Interviewer: Which surface of the target does this nanobody cover?

Designer: A largely helical face of arsenate reductase from Actinomycetes, along with nearby loops and the end of the chain. All structures and binding changes here are computed, and none is confirmed by measurement.

Interviewer: The target is: MDIDATFLPSSCTLPTAERPLRLAEFADLFARSASGPVRVSPTRLRLTLDDDPVVLATARDLAGRESACCSFFTFDFGDGGALTVDVPPAQATVLDGLERLAR

The starting binder is: QGQLVESGGGLVQPGGSLRLSCADAGSFFGVLLMGWYRQAPGKERELVARITVSGRINYADFVKGRFTISRDNAKSTLYLQMNSLKPEDTAMYYCAKVVEEGPFLVEEYWGQGTRVTVSA

Here is the predicted structure of the unmutated complex.
């Protein structure tokens, strides 16, 4: 039995049908990454997206929608396409998933 | 892990071409992305090319237009067309896929690899 199928945090308001689509959107975004991810800690992932206004606007929109749905994410956009993603320890597995999409 | 089987590797002269195939016995259901990676002796495994479920493609900088990734969903097969091969392309080439197993949960699957050797 796959107990991870119920992993989505209760604070997320995204309808069930849309939840799998978010992973595809992250996969598409990360396909425009300039370099691979760095897993700084179990709760922190760092990425470098292409330093392109369209890419960065897409990333900010996705991050905003995800934060509105699932309040456990913290997205921090730095210079040069830098993106840092933080989660509480309870959601470290979610970050594992994002990391795999970025590789 | 044994769901992906690469083929098409071999010995080729510099400037030559090879077409790698990666057959997915399981299917493309739930696949978020697939890709080709390579590892030369003594080096870390590195991305060559990947393609998402929506068809967005990312190539490593060293590819420089020489390789083309594609997939055939009807045959559940991923391809890498490799042209203008150079000795530094010599490596074991691996196919990988990332599959959605649940909300925000993914698993990676890797093939066993196919060897590409570029030498006179």
């Amino acid at each position: 039995m796959d107990i991870d199928a119920t992993f989505l945090p209760s604070s997320c308001t995204l309808p069930t049908a849309e939840r799998p689509l978010r992973l595809a959107e992250f996969a598409d975004l990360f396909a425009r990454s300039a370099s691979g991810p760095v897993r700084v800690s179990p709760t922190r992932l760092r990425l470098t997206l292409d330093d392109d206004p369209v890419v960065l606007a897409t990333a900010r929109d996705l991050a905003g929608r995800e934060s509105a749905c699932c309040s456990f994410f913290t997205f921090d956009f730095g210079d040069g396409g830098a993106l840092t993603v933080d989660v509480p320890p309870a959601q470290a597995t979610v970050l594992d998933g994002l990391e795999r999409l970025a590789r | 892990q044994g769901q992906l089987v690469e083929s098409g590797g071999g010995l080729v002269q510099p400037g030559g071409s090879l077409r790698l195939s990666c057959a997915d016995a399981g299917s493309f259901f739930g696949v978020l992305l697939m890709g080709w990676y390579r590892q030369a002796p003594g080096k870390e495994r590195e991305l060559v090319a990947r393609i998402t479920v929506s068809g967005r493609i990312n190539y490593a900088d060293f590819v420089k237009g020489r390789f083309t990734i594609s997939r055939d969903n009807a045959k559940s097969t991923l391809y890498l067309q490799m042209n203008s091969l150079k000795p530094e392309d010599t490596a074991m080439y691996y196919c990988a896929k990332v599959v959605e197993e649940g909300p925000f949960l993914v698993e990676e699957y890797w093939g066993q690899g196919t060897r590409v050797t570029v030498s006179a």

Numbering is sequential along each chain, not by an antibody scheme. Each round mutates the parent, the best binder so far. What happens to binding with L32→V + R56→N?

Designer: It probably stays level, so the parent stands. In CDR1, valine trades target L101 for P20. In CDR2, asparagine hydrogen-bonds to target D28 and removes a positive charge near target R32, but binder T52 loses its own bond to D28. Gains and losses may cancel.

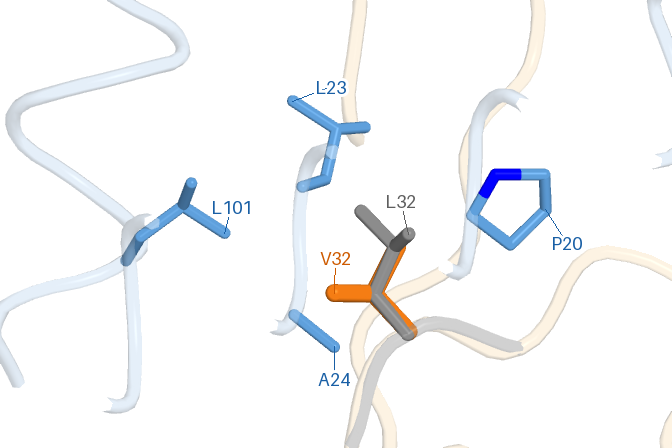
L32→V, old side chain gray and new orange, overlaid near target P20, L23, A24 and L101 in blue. The close-ups each come from a single predicted structure, whose polar contacts are dashed; some don't hold up in repeat predictions, and the text doesn't count them.

Interviewer: Say what T52→Y + R56→Y does to the interaction.

Designer: It is predicted to loosen it greatly. Both CDR2 residues touch target D28 in the parent, T52 with a hydrogen bond. The variant cannot be placed reliably; perhaps two large rings crowd that helix.

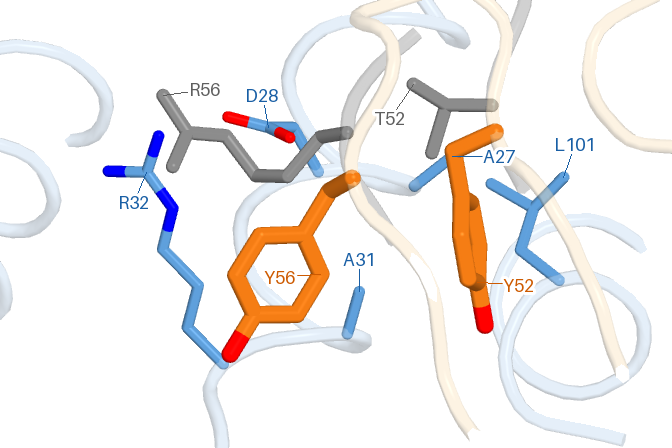
T52→Y + R56→Y beside target A27, D28, A31 and R32.

Interviewer: Is R50→D + E108→Y a help, a hindrance or neither?

Designer: A major hindrance, as modelled, with no dependable pose. In the parent, CDR2's R50 hydrogen-bonds to the target backbone at F30, L101, A102 and R103, while CDR3's E108 forms a salt bridge with R103. Aspartate cannot donate those bonds, and tyrosine lacks the charge.

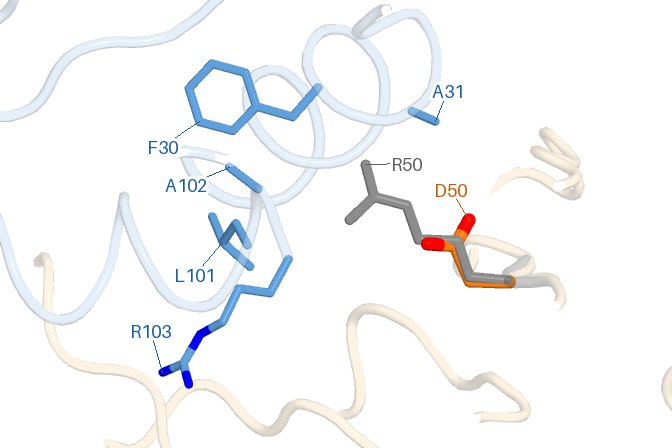
R50→D overlaid on the parent's pose, near target F30, L101, A102 and R103.

Interviewer: What happens with S54→D + P103→L?

Designer: Binding probably deteriorates sharply, and the pose is uncertain. Binder S54 hydrogen-bonds to target D28, so an aspartate there may be repelled. CDR3's P103, which rests against target L8, could also matter.

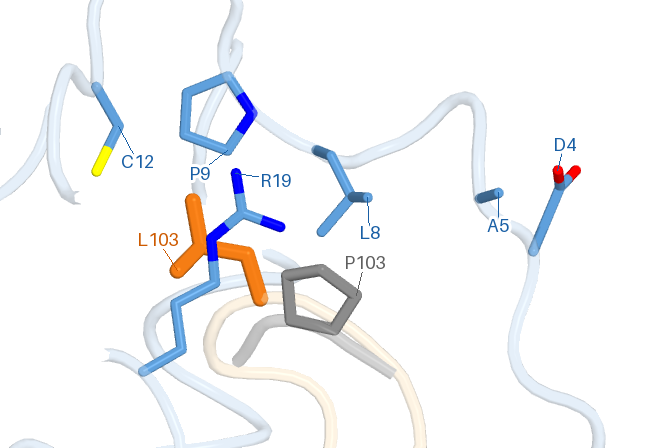
P103→L near target L8, P9, C12 and R19.

Interviewer: Say what L105→H + E108→S does.

Designer: It loosens the predicted interaction, leaving no trustworthy placement. CDR3's L105 only grazes target D4, whereas E108 pairs with target R103, so the missing charge seems the likelier cause.

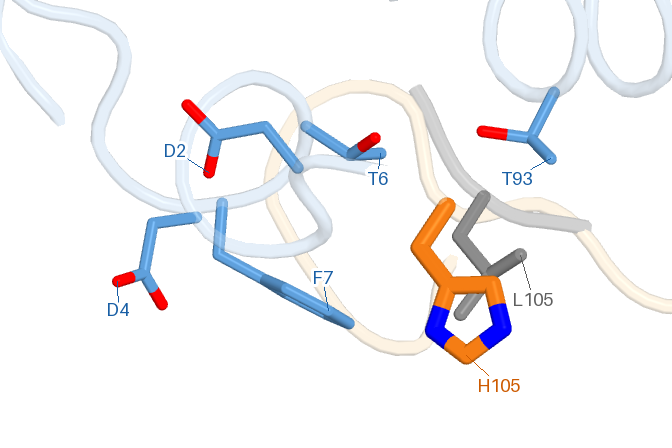
L105→H near target D4, T6 and F7.

Interviewer: Your verdict on N58→R + E108→D?

Designer: A predicted help, and this becomes the parent. The shorter D108 forms salt bridges with both target R100 and R103, where glutamate reaches only R103. In CDR2, R58 stays against target A31 but loses asparagine's backbone hydrogen bond. The added bridge may explain the gain, though neither mutation is tested alone.

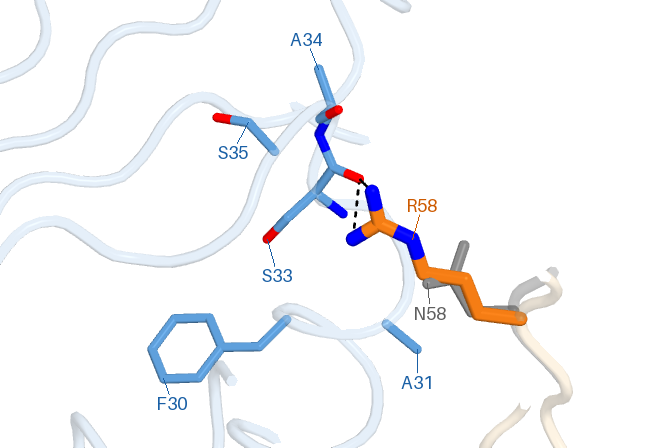
N58→R near target F30, A31 and S33.

Interviewer: What happens when the binder carries L33→K + T52→N?

Designer: Binding probably falls steeply, with no clear pose. CDR1's L33 lies against target L101, a greasy contact that may not tolerate a charge. Asparagine may also fail to copy threonine's fit against target A27 and D28.

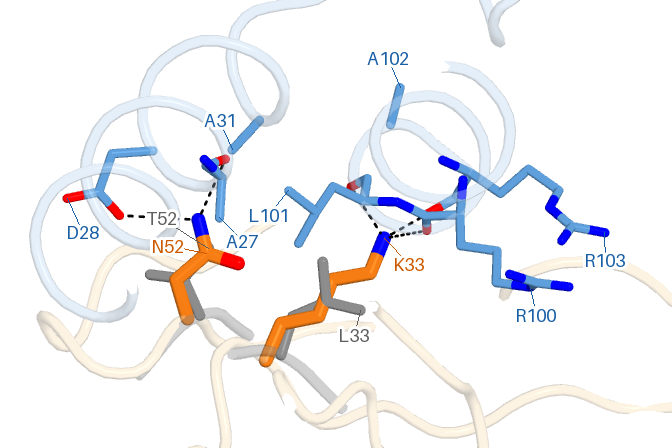
L33→K + T52→N near target A27, D28 and L101.

Interviewer: Say what R50→L + R56→K does.

Designer: It greatly loosens the modelled interaction, and the placement is unresolved. Lysine keeps the charge at binder position 56, but leucine cannot make R50's hydrogen bonds to the target's last residues, the more plausible loss.

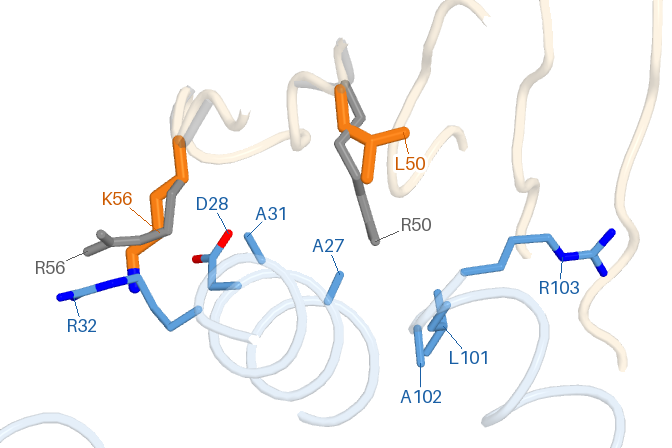
R50→L + R56→K overlaid on the parent's pose, near target D28, R32, L101 and R103.

Interviewer: Does S54→G + D108→E help, hinder or neither?

Designer: It is expected to hinder. Glycine gives up the hydrogen bond to target D28, and glutamate keeps the bridge to target R103 but loses R100. Either loss could contribute.

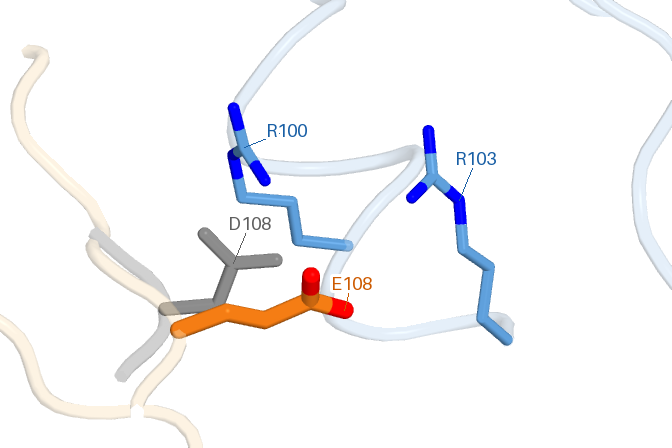
D108→E with target R100 and R103.

Interviewer: What happens with V106→T + D108→E?

Designer: Binding probably stays level, and the parent remains. The bridge to target R100 goes again. In CDR3, T106 loses valine's contact with target L23 but hydrogen-bonds to the backbone of G97. That may compensate, or the bridge may be worth little.

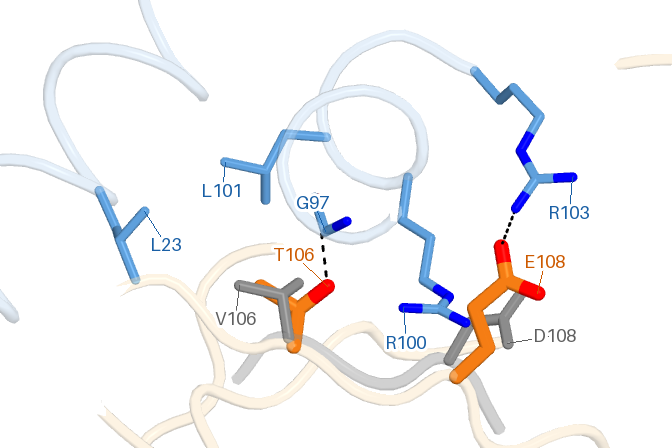
V106→T + D108→E near target L23, G97, R100 and R103.

Interviewer: Say what V98→F + D108→Q does.

Designer: It loosens the computed interaction. CDR3's F98 touches target R100 as valine does, but neutral Q108 loses the bridges to both target arginines. That suggests charge matters at this position.

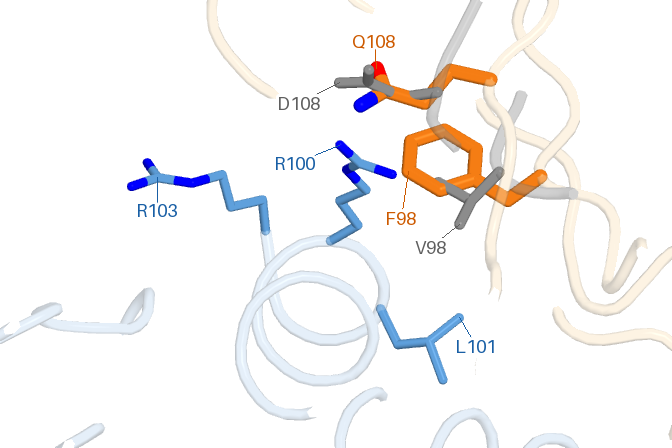
V98→F + D108→Q near target R100, L101 and R103.

Interviewer: Your verdict on R50→E + P103→A?

Designer: A predicted hindrance. E50 loses arginine's hydrogen bonds to the target backbone, and framework Y37 loses its bond to target R103, although binder R58 gains one there. Proline and alanine both merely brush target R19, so I suspect position 50.

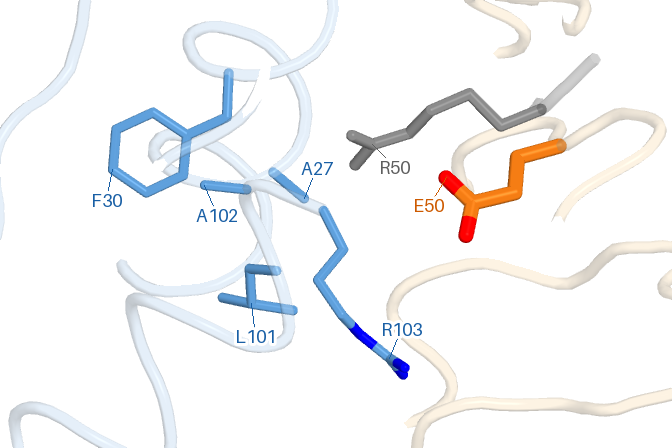
R50→E near target L101, A102 and R103.

Interviewer: What happens with L32→R + E100→Y?

Designer: Binding probably deteriorates badly, and no reliable pose emerges. Binder L32 sits against target L23 and L101, where a charge may be costly to bury. CDR3's E100 also touches L23, and tyrosine's share cannot be separated.

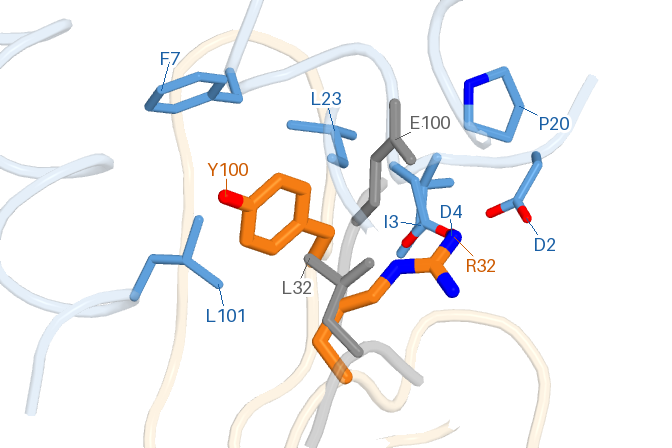
L32→R + E100→Y near target P20, L23 and L101.

Interviewer: Say what P103→A + V106→E does.

Designer: It is predicted to loosen the interaction. The contacts don't explain why: A103 still skims target R19, and E106 keeps valine's contacts with target L23, G97 and R100. A carboxylate may be unwelcome beside that leucine.

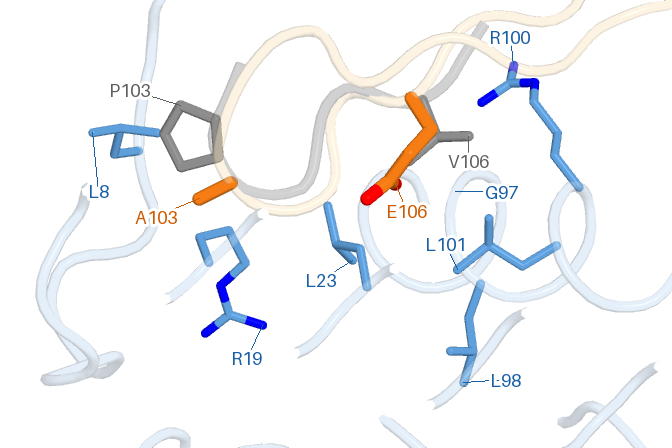
P103→A + V106→E near target R19, L23, G97 and R100.

Interviewer: Is R58→N + E101→L a help or a hindrance, if either?

Designer: A large predicted hindrance, with the pose undetermined. R58 touches target A31, and CDR3's E101 has no steady partner. Since the starting binder docks with N58, the contacts offer no clear explanation.

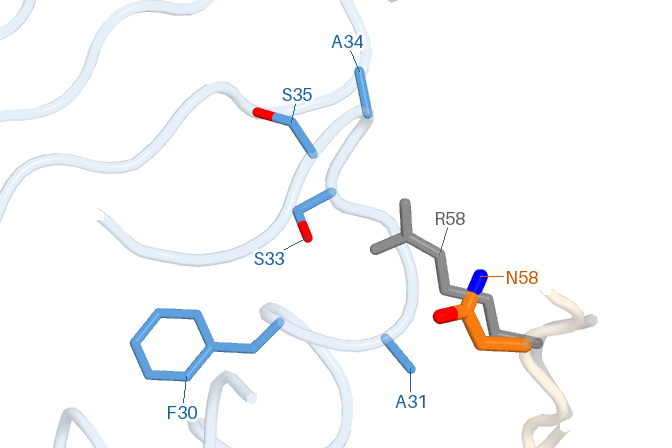
R58→N near target A31, S33 and A34.

Interviewer: What happens with L33→I + R58→P?

Designer: Binding probably weakens greatly, without a convincing placement. The parent's residues touch target L101 and A31, respectively. Proline may distort the CDR2 backbone, and isoleucine's different branching may fit poorly.

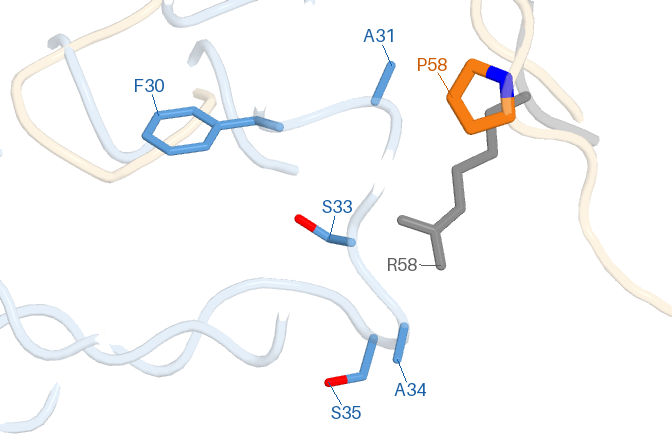
R58→P overlaid on the parent's pose, near target F30, A31 and S33.

Interviewer: Say what R56→V + E100→W does.

Designer: It tightens the predicted interaction, and both mutations carry forward. V56 keeps contact with target D28, A31 and R32 without putting a like charge beside R32. W100 spreads across target T16, R19, P20 and L23, where glutamate touches only L23. Less repulsion and broader packing may both contribute.

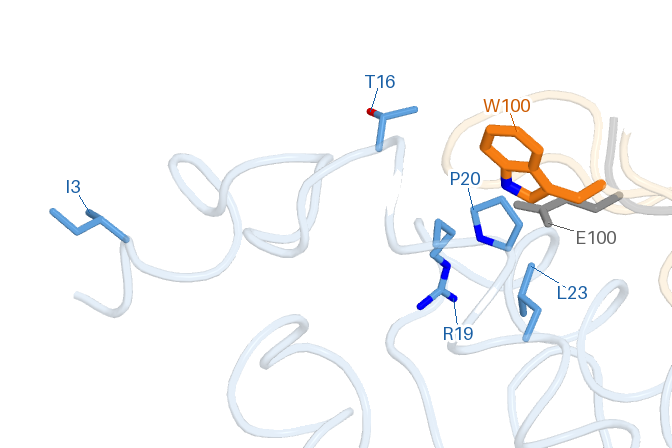
E100→W near target T16, R19, P20 and L23.

Interviewer: Your verdict on L32→M + V98→E?

Designer: A severe hindrance, as computed, with no settled pose. Flexible methionine may fit target L23 and L101 less well than leucine. Binder V98 leans on target R100, but a nearby positive charge need not repay the cost of burying glutamate.

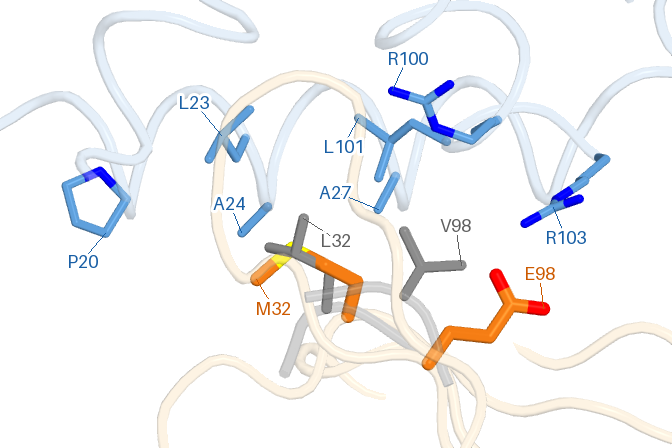
L32→M + V98→E near target L23, R100 and L101.

Interviewer: What happens with S54→R + P103→Q?

Designer: Binding probably improves, making this the parent. R54 replaces serine's hydrogen bond to target D28 with a salt bridge and lies along A24 and E25. Q103 meets target M1 and L8, whereas proline only grazes T16 and R19. Binder V56 loses contact with target R32. Either mutation could supply the gain.

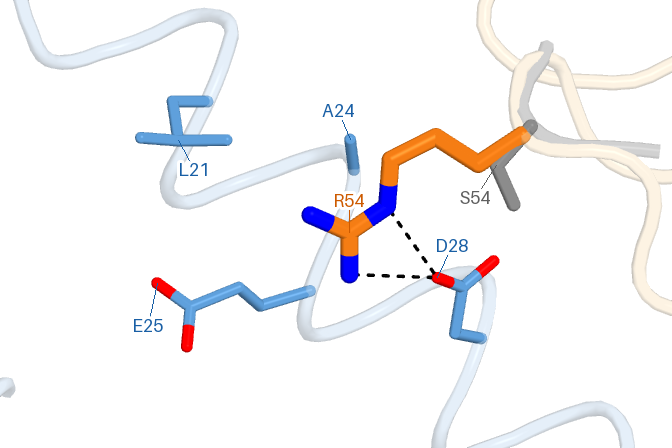
S54→R near target A24, E25 and D28.

Interviewer: Which design is best overall?

Designer: The one carrying S54→R + R56→V + N58→R + E100→W + P103→Q + E108→D, predicted to bind far better than the start: QGQLVESGGGLVQPGGSLRLSCADAGSFFGVLLMGWYRQAPGKERELVARITVRGVIRYADFVKGRFTISRDNAKSTLYLQMNSLKPEDTAMYYCAKVVWEGQFLVEDYWGQGTRVTVSA

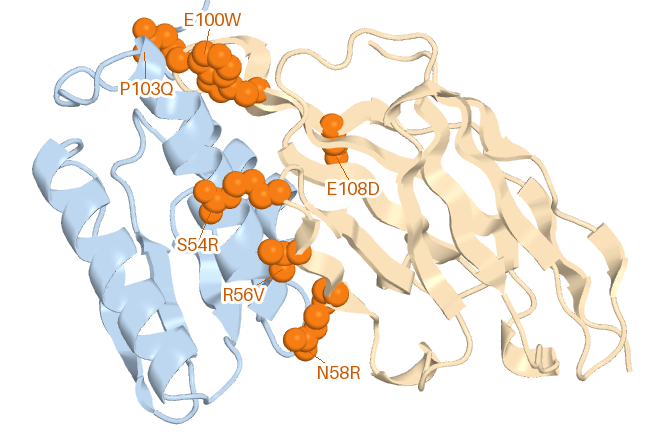
The final complex, target pale blue and binder pale orange, with mutated side chains as orange spheres.

Interviewer: What does this target want from a binder?

Designer: The mutations come in pairs, so individual preferences are inferences. The predictions favor arginine at binder position 50, which joins Y37 in hydrogen-bonding to the backbone at the target's end. They favor complementary charges too: an acid at 108 for target R100 and R103, and arginine at 54 for target D28, alongside binder T52.

They also favor nonpolar packing, with binder L32, L33, V98 and V106 around target L23 and L101, tryptophan at 100 over the helix around target P20, and valine at 56 against target A31. Binder F104, never varied, sits among target P9, C70, F72 and V94. R58 and Q103 arrive in improving pairs, and in the final model R58 forms a salt bridge with target D50.

The predictions discourage replacing binder R50, neutralizing position 108, facing target D28 with an acid, putting tyrosines at both 52 and 56, or adding charge at binder positions 32, 33, 98 and 106.